User: What surface does this nanobody cover on its target, a putative bacterial pterin-4-alpha-carbinolamine dehydratase?

Target: MSNTPEGWQQRDNALHREFDFADFSAAFAFMTRVAMLAERHGHHPDWSNSWNRVRISLCSHDAGGVVTQRDIDLAHDISALLDAAS

Starting nanobody: QVQLQESGGGLVQAGGSLRLSCAASGTISGLYIMGWYRQAPGKEREFVATILDAALTDYADSVKGRFTISRDNAKNTVYLQMNSLKPEDTAVYYCAVTLLNLRRFSESKKYWGQGTQVTVSS

In silico complex, binder last:
């Protein structure tokens, strides 16, 4: 089983990461891309947004509320959005 | 609530084309993702394609280059143009809509259509 993806924190049986953007428009664009990834994976994060900030948490409720490979795979794809040119 | 009406399925020879349509009606506002999924007999439902807008689309590797998803926002309708069809594309195709809640993701809602049969013969 792999360790916590780079940039994420594993606590309370979930993966957590906070993202800060220049403004709401950038945060909004990021969230729409995360939503597309969620649909592709068939696996949905929990999130919140406040202006330029997005908080994402991942866990597998159908596996008893723990982190699984599905969470890890989605976390990697979400992080990859930050590496792509706009 | 959202109601989805699929159309365009049928029987087609391998190498042929079909265009699926799905009209969404009911309480639709805000940002939503429309998409297509499929389920062959004895298999799990699988992702085919999704669209948020013309610049934000996604495709399963097995259909990339052959299928094109598009939407008409004025009609709340999503289309799937399926070209170069193969027997392995035979499945029930389901339309889906996800109404996004960007403040609280847990309040996002997903609706499914009844499905339309696509059969590709050799």
């Amino acid at each position: 089983m792999s360790n916590t993806p780079e940039g994420w924190q594993q606590r309370d049986n979930a993966l957590h990461r906070e993202f800060d953007f220049a403004d709401f428009s950038a945060a909004f664009a990021f969230m729409t891309r995360v939503a597309m990834l969620a649909e592709r994976h068939g696996h949905h994060p929990d999130w919140s947004n406040s202006w330029n900030r997005v908080r994402i948490s991942l866990c597998s409720h159908d596996a008893g509320g723990v982190v699984t490979q599905r969470d890890i795979d989605l976390a990697h794809d979400i992080s990859a959005l930050l590496d792509a040119a706009s | 609530q959202v109601q989805l009406q699929e159309s365009g399925g049928g029987l087609v020879q391998a190498g042929g084309s079909l265009r699926l349509s799905c009209a969404a009606s009911g309480t639709i506002s805000g940002l939503y993702i429309m998409g297509w999924y499929r389920q062959a007999p004895g298999k799990e439902r699988e992702f085919v394609a999704t669209i948020l807008d013309a610049a934000l689309t996604d495709y399963a590797d097995s259909v990339k280059g052959r299928f094109t998803i598009s939407r008409d926002n004025a009609k709340n309708t999503v289309y799937l143009q399926m070209n170069s069809l193969k027997p392995e594309d035979t499945a029930v195709y389901y339309c889906a809509v996800t109404l996004l809640n960007l403040r609280r993701f847990s309040e996002s809602k997903k609706y499914w259509g009844q499905g339309t049969q696509v059969t590709v013969s050799s």

Advisor: It covers a helical stretch of the target from Phe28 to Arg40, plus the loop and strand from His44 to Trp47. Its CDR1 and CDR2 lie against the helix, while CDR3 spans helix and strand. Numbering is sequential along each chain, without an antibody scheme. All structures and binding changes here are computational predictions, not observations.

User: Each candidate edits the reference, the best nanobody so far. What does L99F do in CDR3, where Leu99 makes no lasting contact with the target?

Advisor: The edit is computed to be neutral. Phe99 makes no lasting contact either, so the larger side chain probably has nothing to offer the interface.

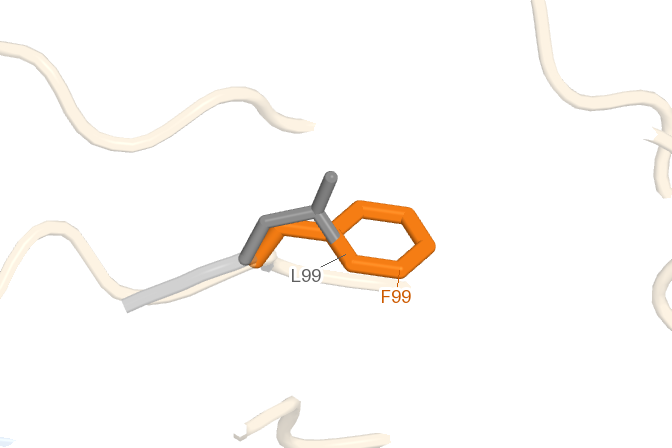
L99F, with no target residue near enough to draw; close-ups show old side chains in gray, new ones in orange and target residues in blue. The close-ups each come from a single predicted structure, whose polar contacts are dashed; the discussion ignores those that don't recur across predictions.

User: And L100G with L102V? In CDR3, Leu100 rests on the target's Ala35, and Leu102 on its Phe28, Met31 and Trp47.

Advisor: Together they are computed to be strongly unfavorable, and the nanobody cannot be placed reliably. Shrinking both leucines probably removes nonpolar contact, and glycine may loosen the loop, but the two effects cannot be separated.

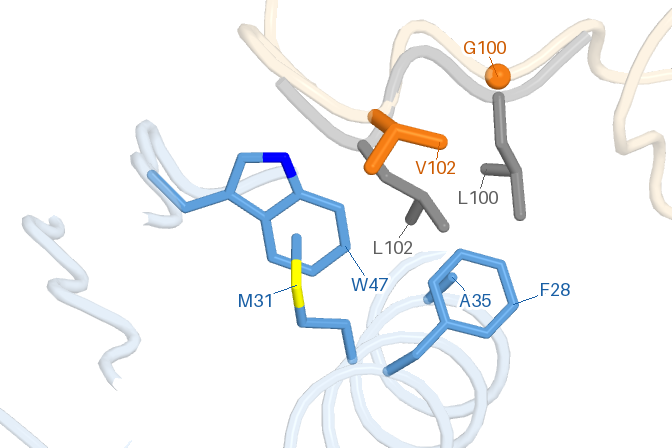
L100G and L102V with the target's Phe28, Met31, Ala35 and Trp47.

User: What about I51Q with F105M? Ile51 in CDR2 only grazes the target's Met36, while Phe105 in CDR3 lies against its His44, Pro45 and Trp47.

Advisor: This candidate is computed to be about level with the reference. Gln51 remains marginal. Met105 keeps the ring's partners and adds Ala35, while the nanobody's Leu52 reaches Met36. An aromatic ring seems dispensable at 105.

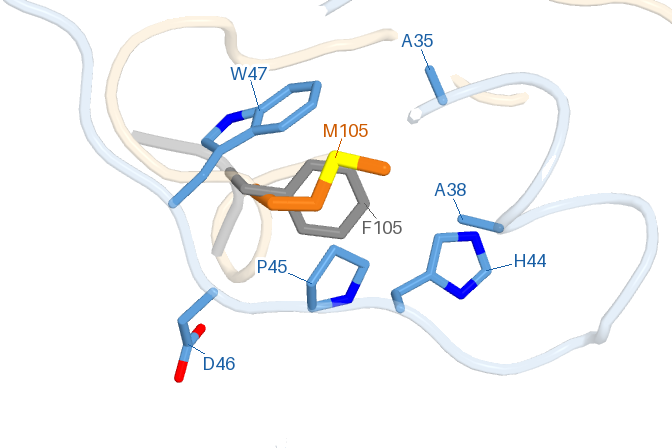
I51Q and F105M, shown at position 105 with the target's Ala35, His44, Pro45 and Trp47.

User: Ser106 in CDR3 just brushes the target's Asp46. How does S106R fare?

Advisor: It is computed to make little difference. Arg106 forms a salt bridge with Asp46 and lies against His61, but the nanobody's Leu31 loses the target's Phe28. Gain and loss may cancel.

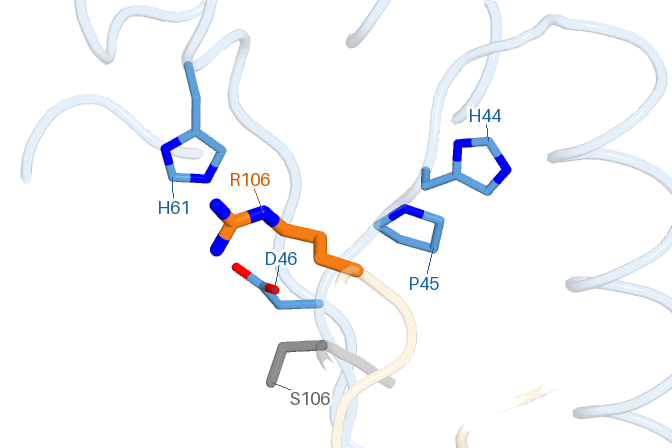
S106R with the target's His44, Pro45, Asp46 and His61.

User: What if F105V replaces the ring that covers the target's His44, Pro45 and Trp47?

Advisor: The computed effect is neutral. Val105 holds Pro45 and Trp47 but not His44. Hydrogen bonds from the nanobody's Tyr37 to Glu39 and from its Asn101 backbone to Trp47 also disappear. A smaller nonpolar side chain apparently suffices here.

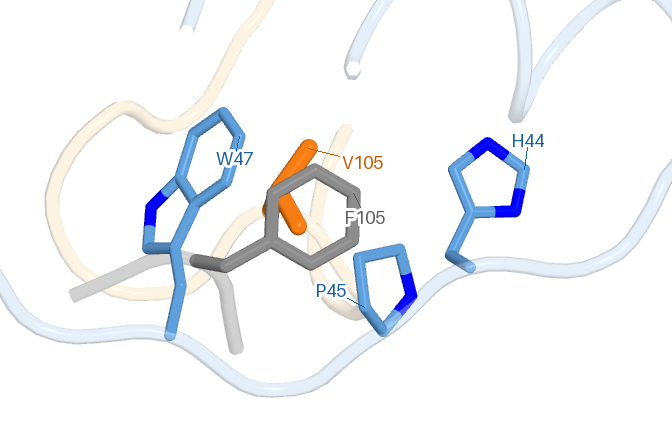
F105V with the target's His44, Pro45 and Trp47.

User: Leu52 in CDR2 sits on the target's Thr32. What comes of L52I?

Advisor: That edit is computed to be unfavorable, although Ile52 keeps Thr32 and adds Met36. The contacts don't explain the result; branching next to the backbone may suit this spot poorly.

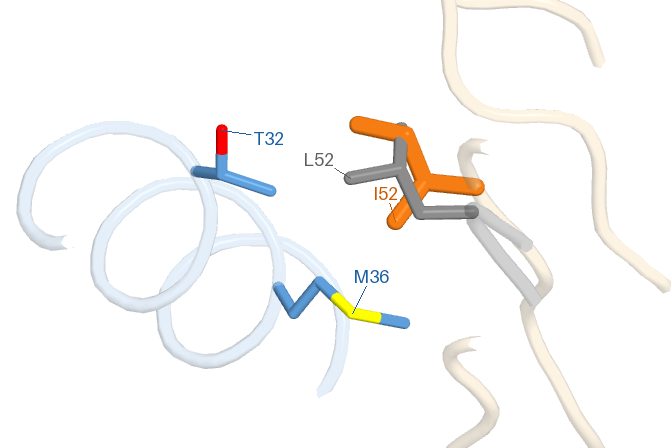
L52I with the target's Thr32 and Met36.

User: How about L102M with F105L? Leu102 meets the target's Phe28, Met31 and Trp47, and Phe105 its His44, Pro45 and Trp47.

Advisor: The pair is computed to be favorable and becomes the reference. Met102 keeps those partners and gains a backbone hydrogen bond to Trp47, while Leu105 adds Ala35. The nanobody's Tyr37 and Asn101 lose their hydrogen bonds to the target. These aliphatic side chains may fit better between helix and strand, though this comparison cannot credit either alone.

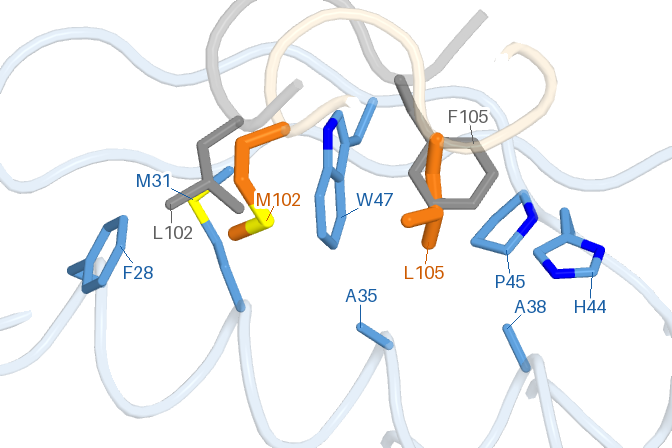
L102M and F105L with the target's Phe28, Met31, Ala35, His44, Pro45 and Trp47.

User: In CDR2, Leu56 now contacts the target's Thr32, Arg33 and Met36. What does L56Y do?

Advisor: It is computed to be unfavorable. Tyr56 retains Thr32 and Arg33 but loses Met36, suggesting that the flat ring follows the helix surface less well than leucine.

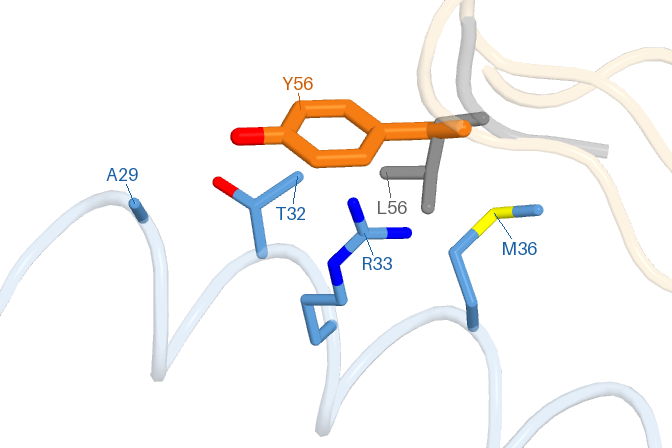
L56Y with the target's Ala29, Thr32, Arg33 and Met36.

User: And R103W with L105W in CDR3? Arg103 hardly reaches the target's Trp47, while Leu105 touches its Ala35, His44, Pro45 and Trp47.

Advisor: The combination is computed to be unfavorable. Trp103 stays peripheral and Trp105 adds Ala38. The nanobody's Tyr37 and Asn101 regain their hydrogen bonds, but its Asp58 no longer nestles against the target's Arg40. The extra bulk may shift the nanobody, with either edit possibly responsible.

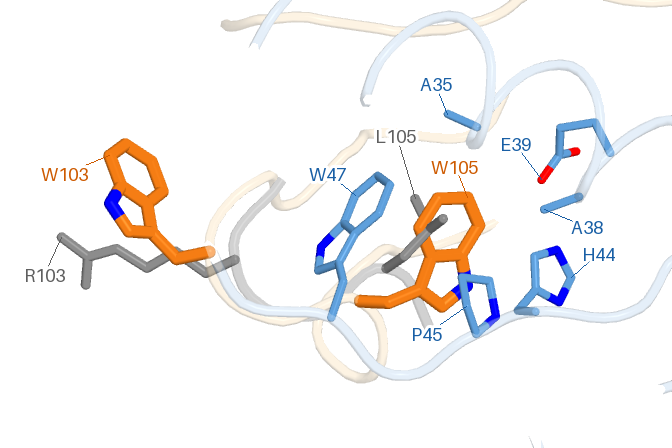
R103W and L105W with the target's Ala35, Ala38, His44, Pro45 and Trp47.

User: What of L52R with L105G? Leu52 leans on the target's Thr32, and Leu105 bridges its Ala35, His44, Pro45 and Trp47.

Advisor: This candidate is computed to be highly unfavorable, with no dependable bound arrangement. Arginine could put a charge near the target's Arg33, and glycine removes a nonpolar side chain altogether. Either or both could be the cause.

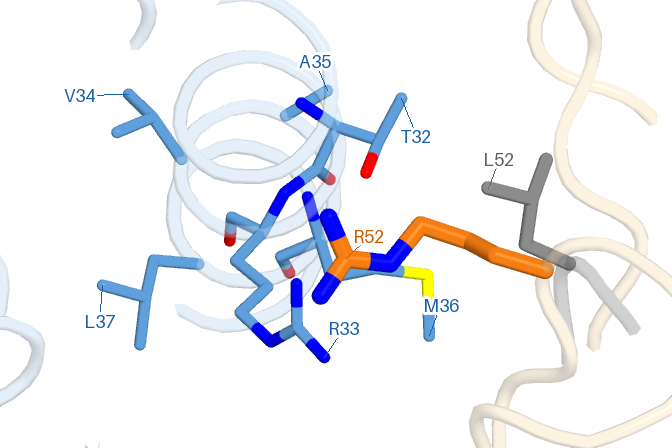
L52R, from the candidate also carrying L105G, overlaid on the reference pose beside the target's Thr32, Arg33 and Met36.

User: Leu100 touches the target's Ala35. What happens with L100F?

Advisor: It is computed to be unfavorable by a wide margin. Phe100 contacts both Ala35 and Glu39, and the nanobody's Lys64 comes near the like-charged Arg40 of the target. The ring may crowd Glu39, a partner of the nanobody's Thr98 and Lys110.

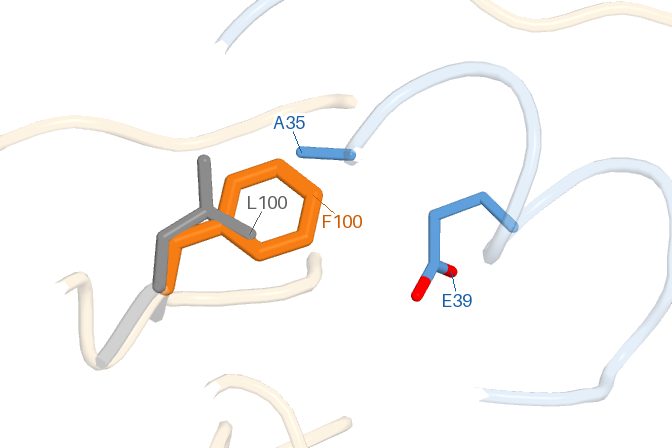
L100F with the target's Ala35 and Glu39.

User: How does L105T go, given that Leu105 covers the target's Ala35, His44, Pro45 and Trp47?

Advisor: The computed outcome is strongly unfavorable. Thr105 hydrogen-bonds to the backbone of Pro45 and touches Trp47, but gives up Ala35 and His44. Similarly sized valine is tolerated in the starting design, so polarity is a likelier problem than size, though the backgrounds differ.

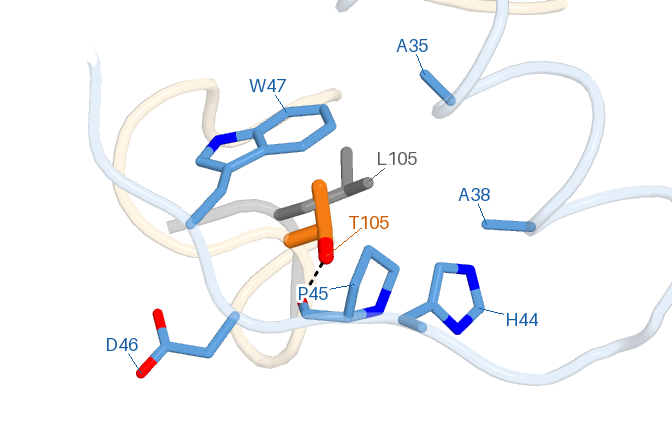
L105T with the target's Ala35, His44, Pro45 and Trp47.

User: Met102 lies against the target's Phe28, Met31 and Trp47, with a backbone hydrogen bond to Trp47. What does M102L do?

Advisor: Restoring leucine is computed to be unfavorable. The backbone bond survives, but the side-chain packing goes, and new contacts from the nanobody's Ser106 to His44, Pro45 and Asp46 do not compensate. This isolates a benefit of methionine alongside Leu105, probably from its longer, more flexible reach.

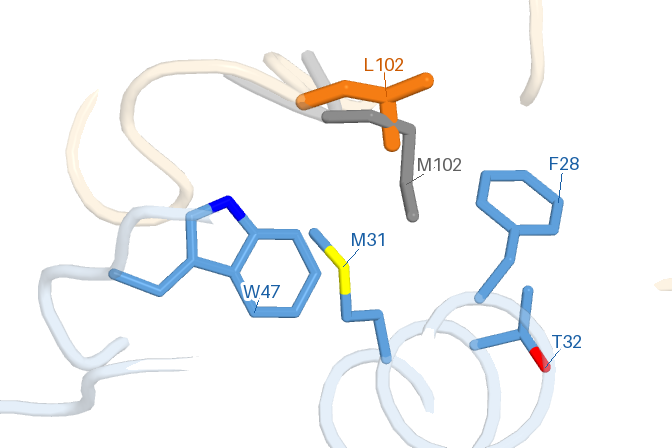
M102L with the target's Phe28, Met31, Thr32 and Trp47.

User: In CDR1, Leu31 rests against the target's Phe28. What about L31V?

Advisor: It is computed to be unfavorable. Val31 only skims Phe28, so it is probably too short to cover that ring.

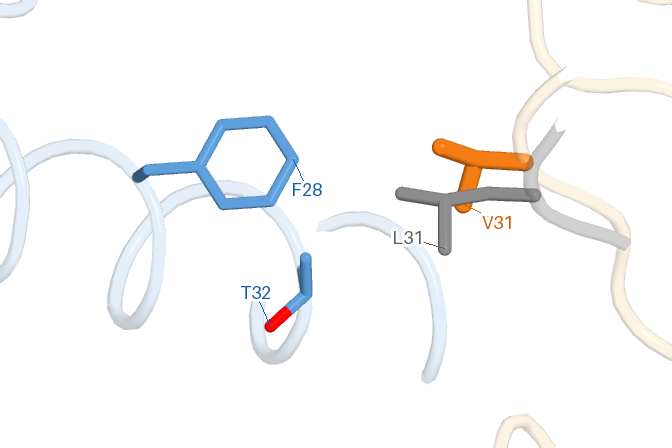
L31V with the target's Phe28 and Thr32.

User: In this reference, Ser106 lightly touches the target's His44. What does S106R do here?

Advisor: Here it is computed to be favorable, and the candidate becomes the reference. Arg106 lies against His44 and His61, forms a salt bridge with Asp46 and hydrogen-bonds to His61. Unlike in the starting design, the nanobody's Leu31 keeps Phe28. Met102 and Leu105 may position the loop so that arginine fits without that cost.

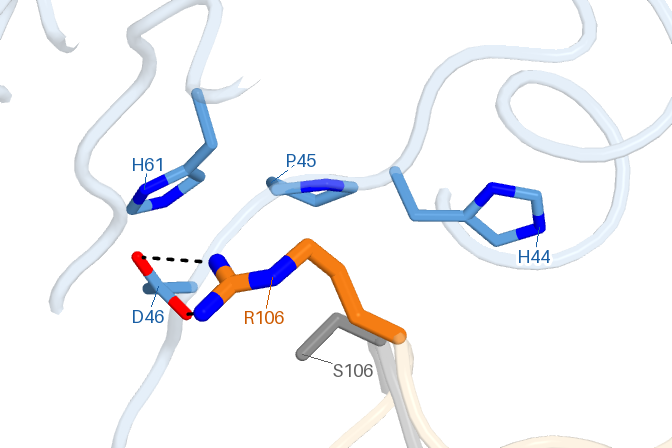
S106R in the nanobody carrying Met102 and Leu105, with the target's His44, Pro45, Asp46 and His61.

User: And L100Y, where Leu100 sits on the target's Ala35?

Advisor: That edit is computed to be strongly unfavorable. Tyr100 touches Ala35 and Glu39 and hydrogen-bonds to the backbone of Ala35. However, the nanobody's Leu31 and Met102 lose Phe28, and its Leu56 loses Thr32. As with phenylalanine, the ring seems too bulky and may lever the nanobody away from the helix.

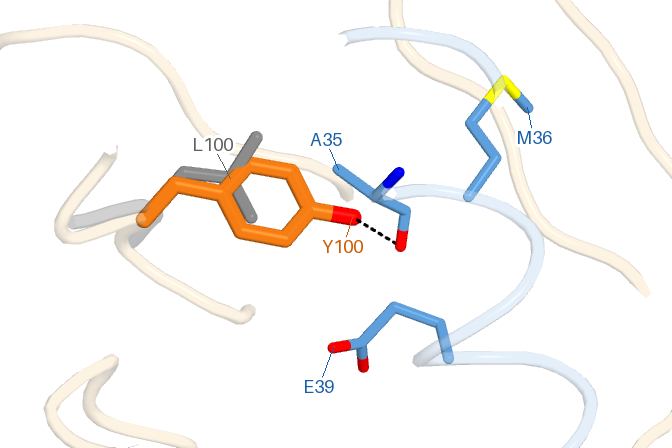
L100Y with the target's Ala35, Met36 and Glu39.

User: Which design is best overall?

Advisor: The one carrying L102M, F105L and S106R. Its predicted interface is confident, and the combined change is computed to be strongly favorable relative to the start.

Final nanobody: QVQLQESGGGLVQAGGSLRLSCAASGTISGLYIMGWYRQAPGKEREFVATILDAALTDYADSVKGRFTISRDNAKNTVYLQMNSLKPEDTAVYYCAVTLLNMRRLRESKKYWGQGTQVTVSS

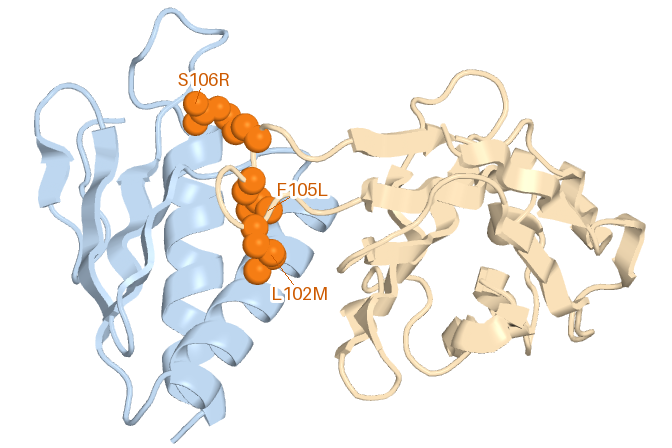
The final complex, with the target in pale blue, the nanobody in pale orange and side chains that differ from the start as orange spheres.

User: So what does this target want from a binder?

Advisor: The predictions favor aliphatic side chains along the target's helix and strand: Met102 against Phe28, Met31 and Trp47, Leu105 between Ala35 and the His44 to Trp47 stretch, and Leu100 on Ala35. They also favor keeping the nanobody's Leu31 on Phe28, and its Leu52 and Leu56 around Thr32.

Charged partners complete the modelled interface. Arg106 pairs with the target's Asp46, helping once Met102 and Leu105 are present. Asp58 pairs with the target's Arg40, and Lys110 and Thr98 with its Glu39, although no edit probes those positions.

The predictions argue against aromatic rings at nanobody positions 100 and 56, threonine at 105, valine at 31 and isoleucine at 52. Glycine at 100 or 105 and tryptophan at 105 are suspect, but appear only in paired edits. An added contact or hydrogen bond is not enough in itself: the predictions favor side chains that fit while preserving the surrounding nonpolar packing.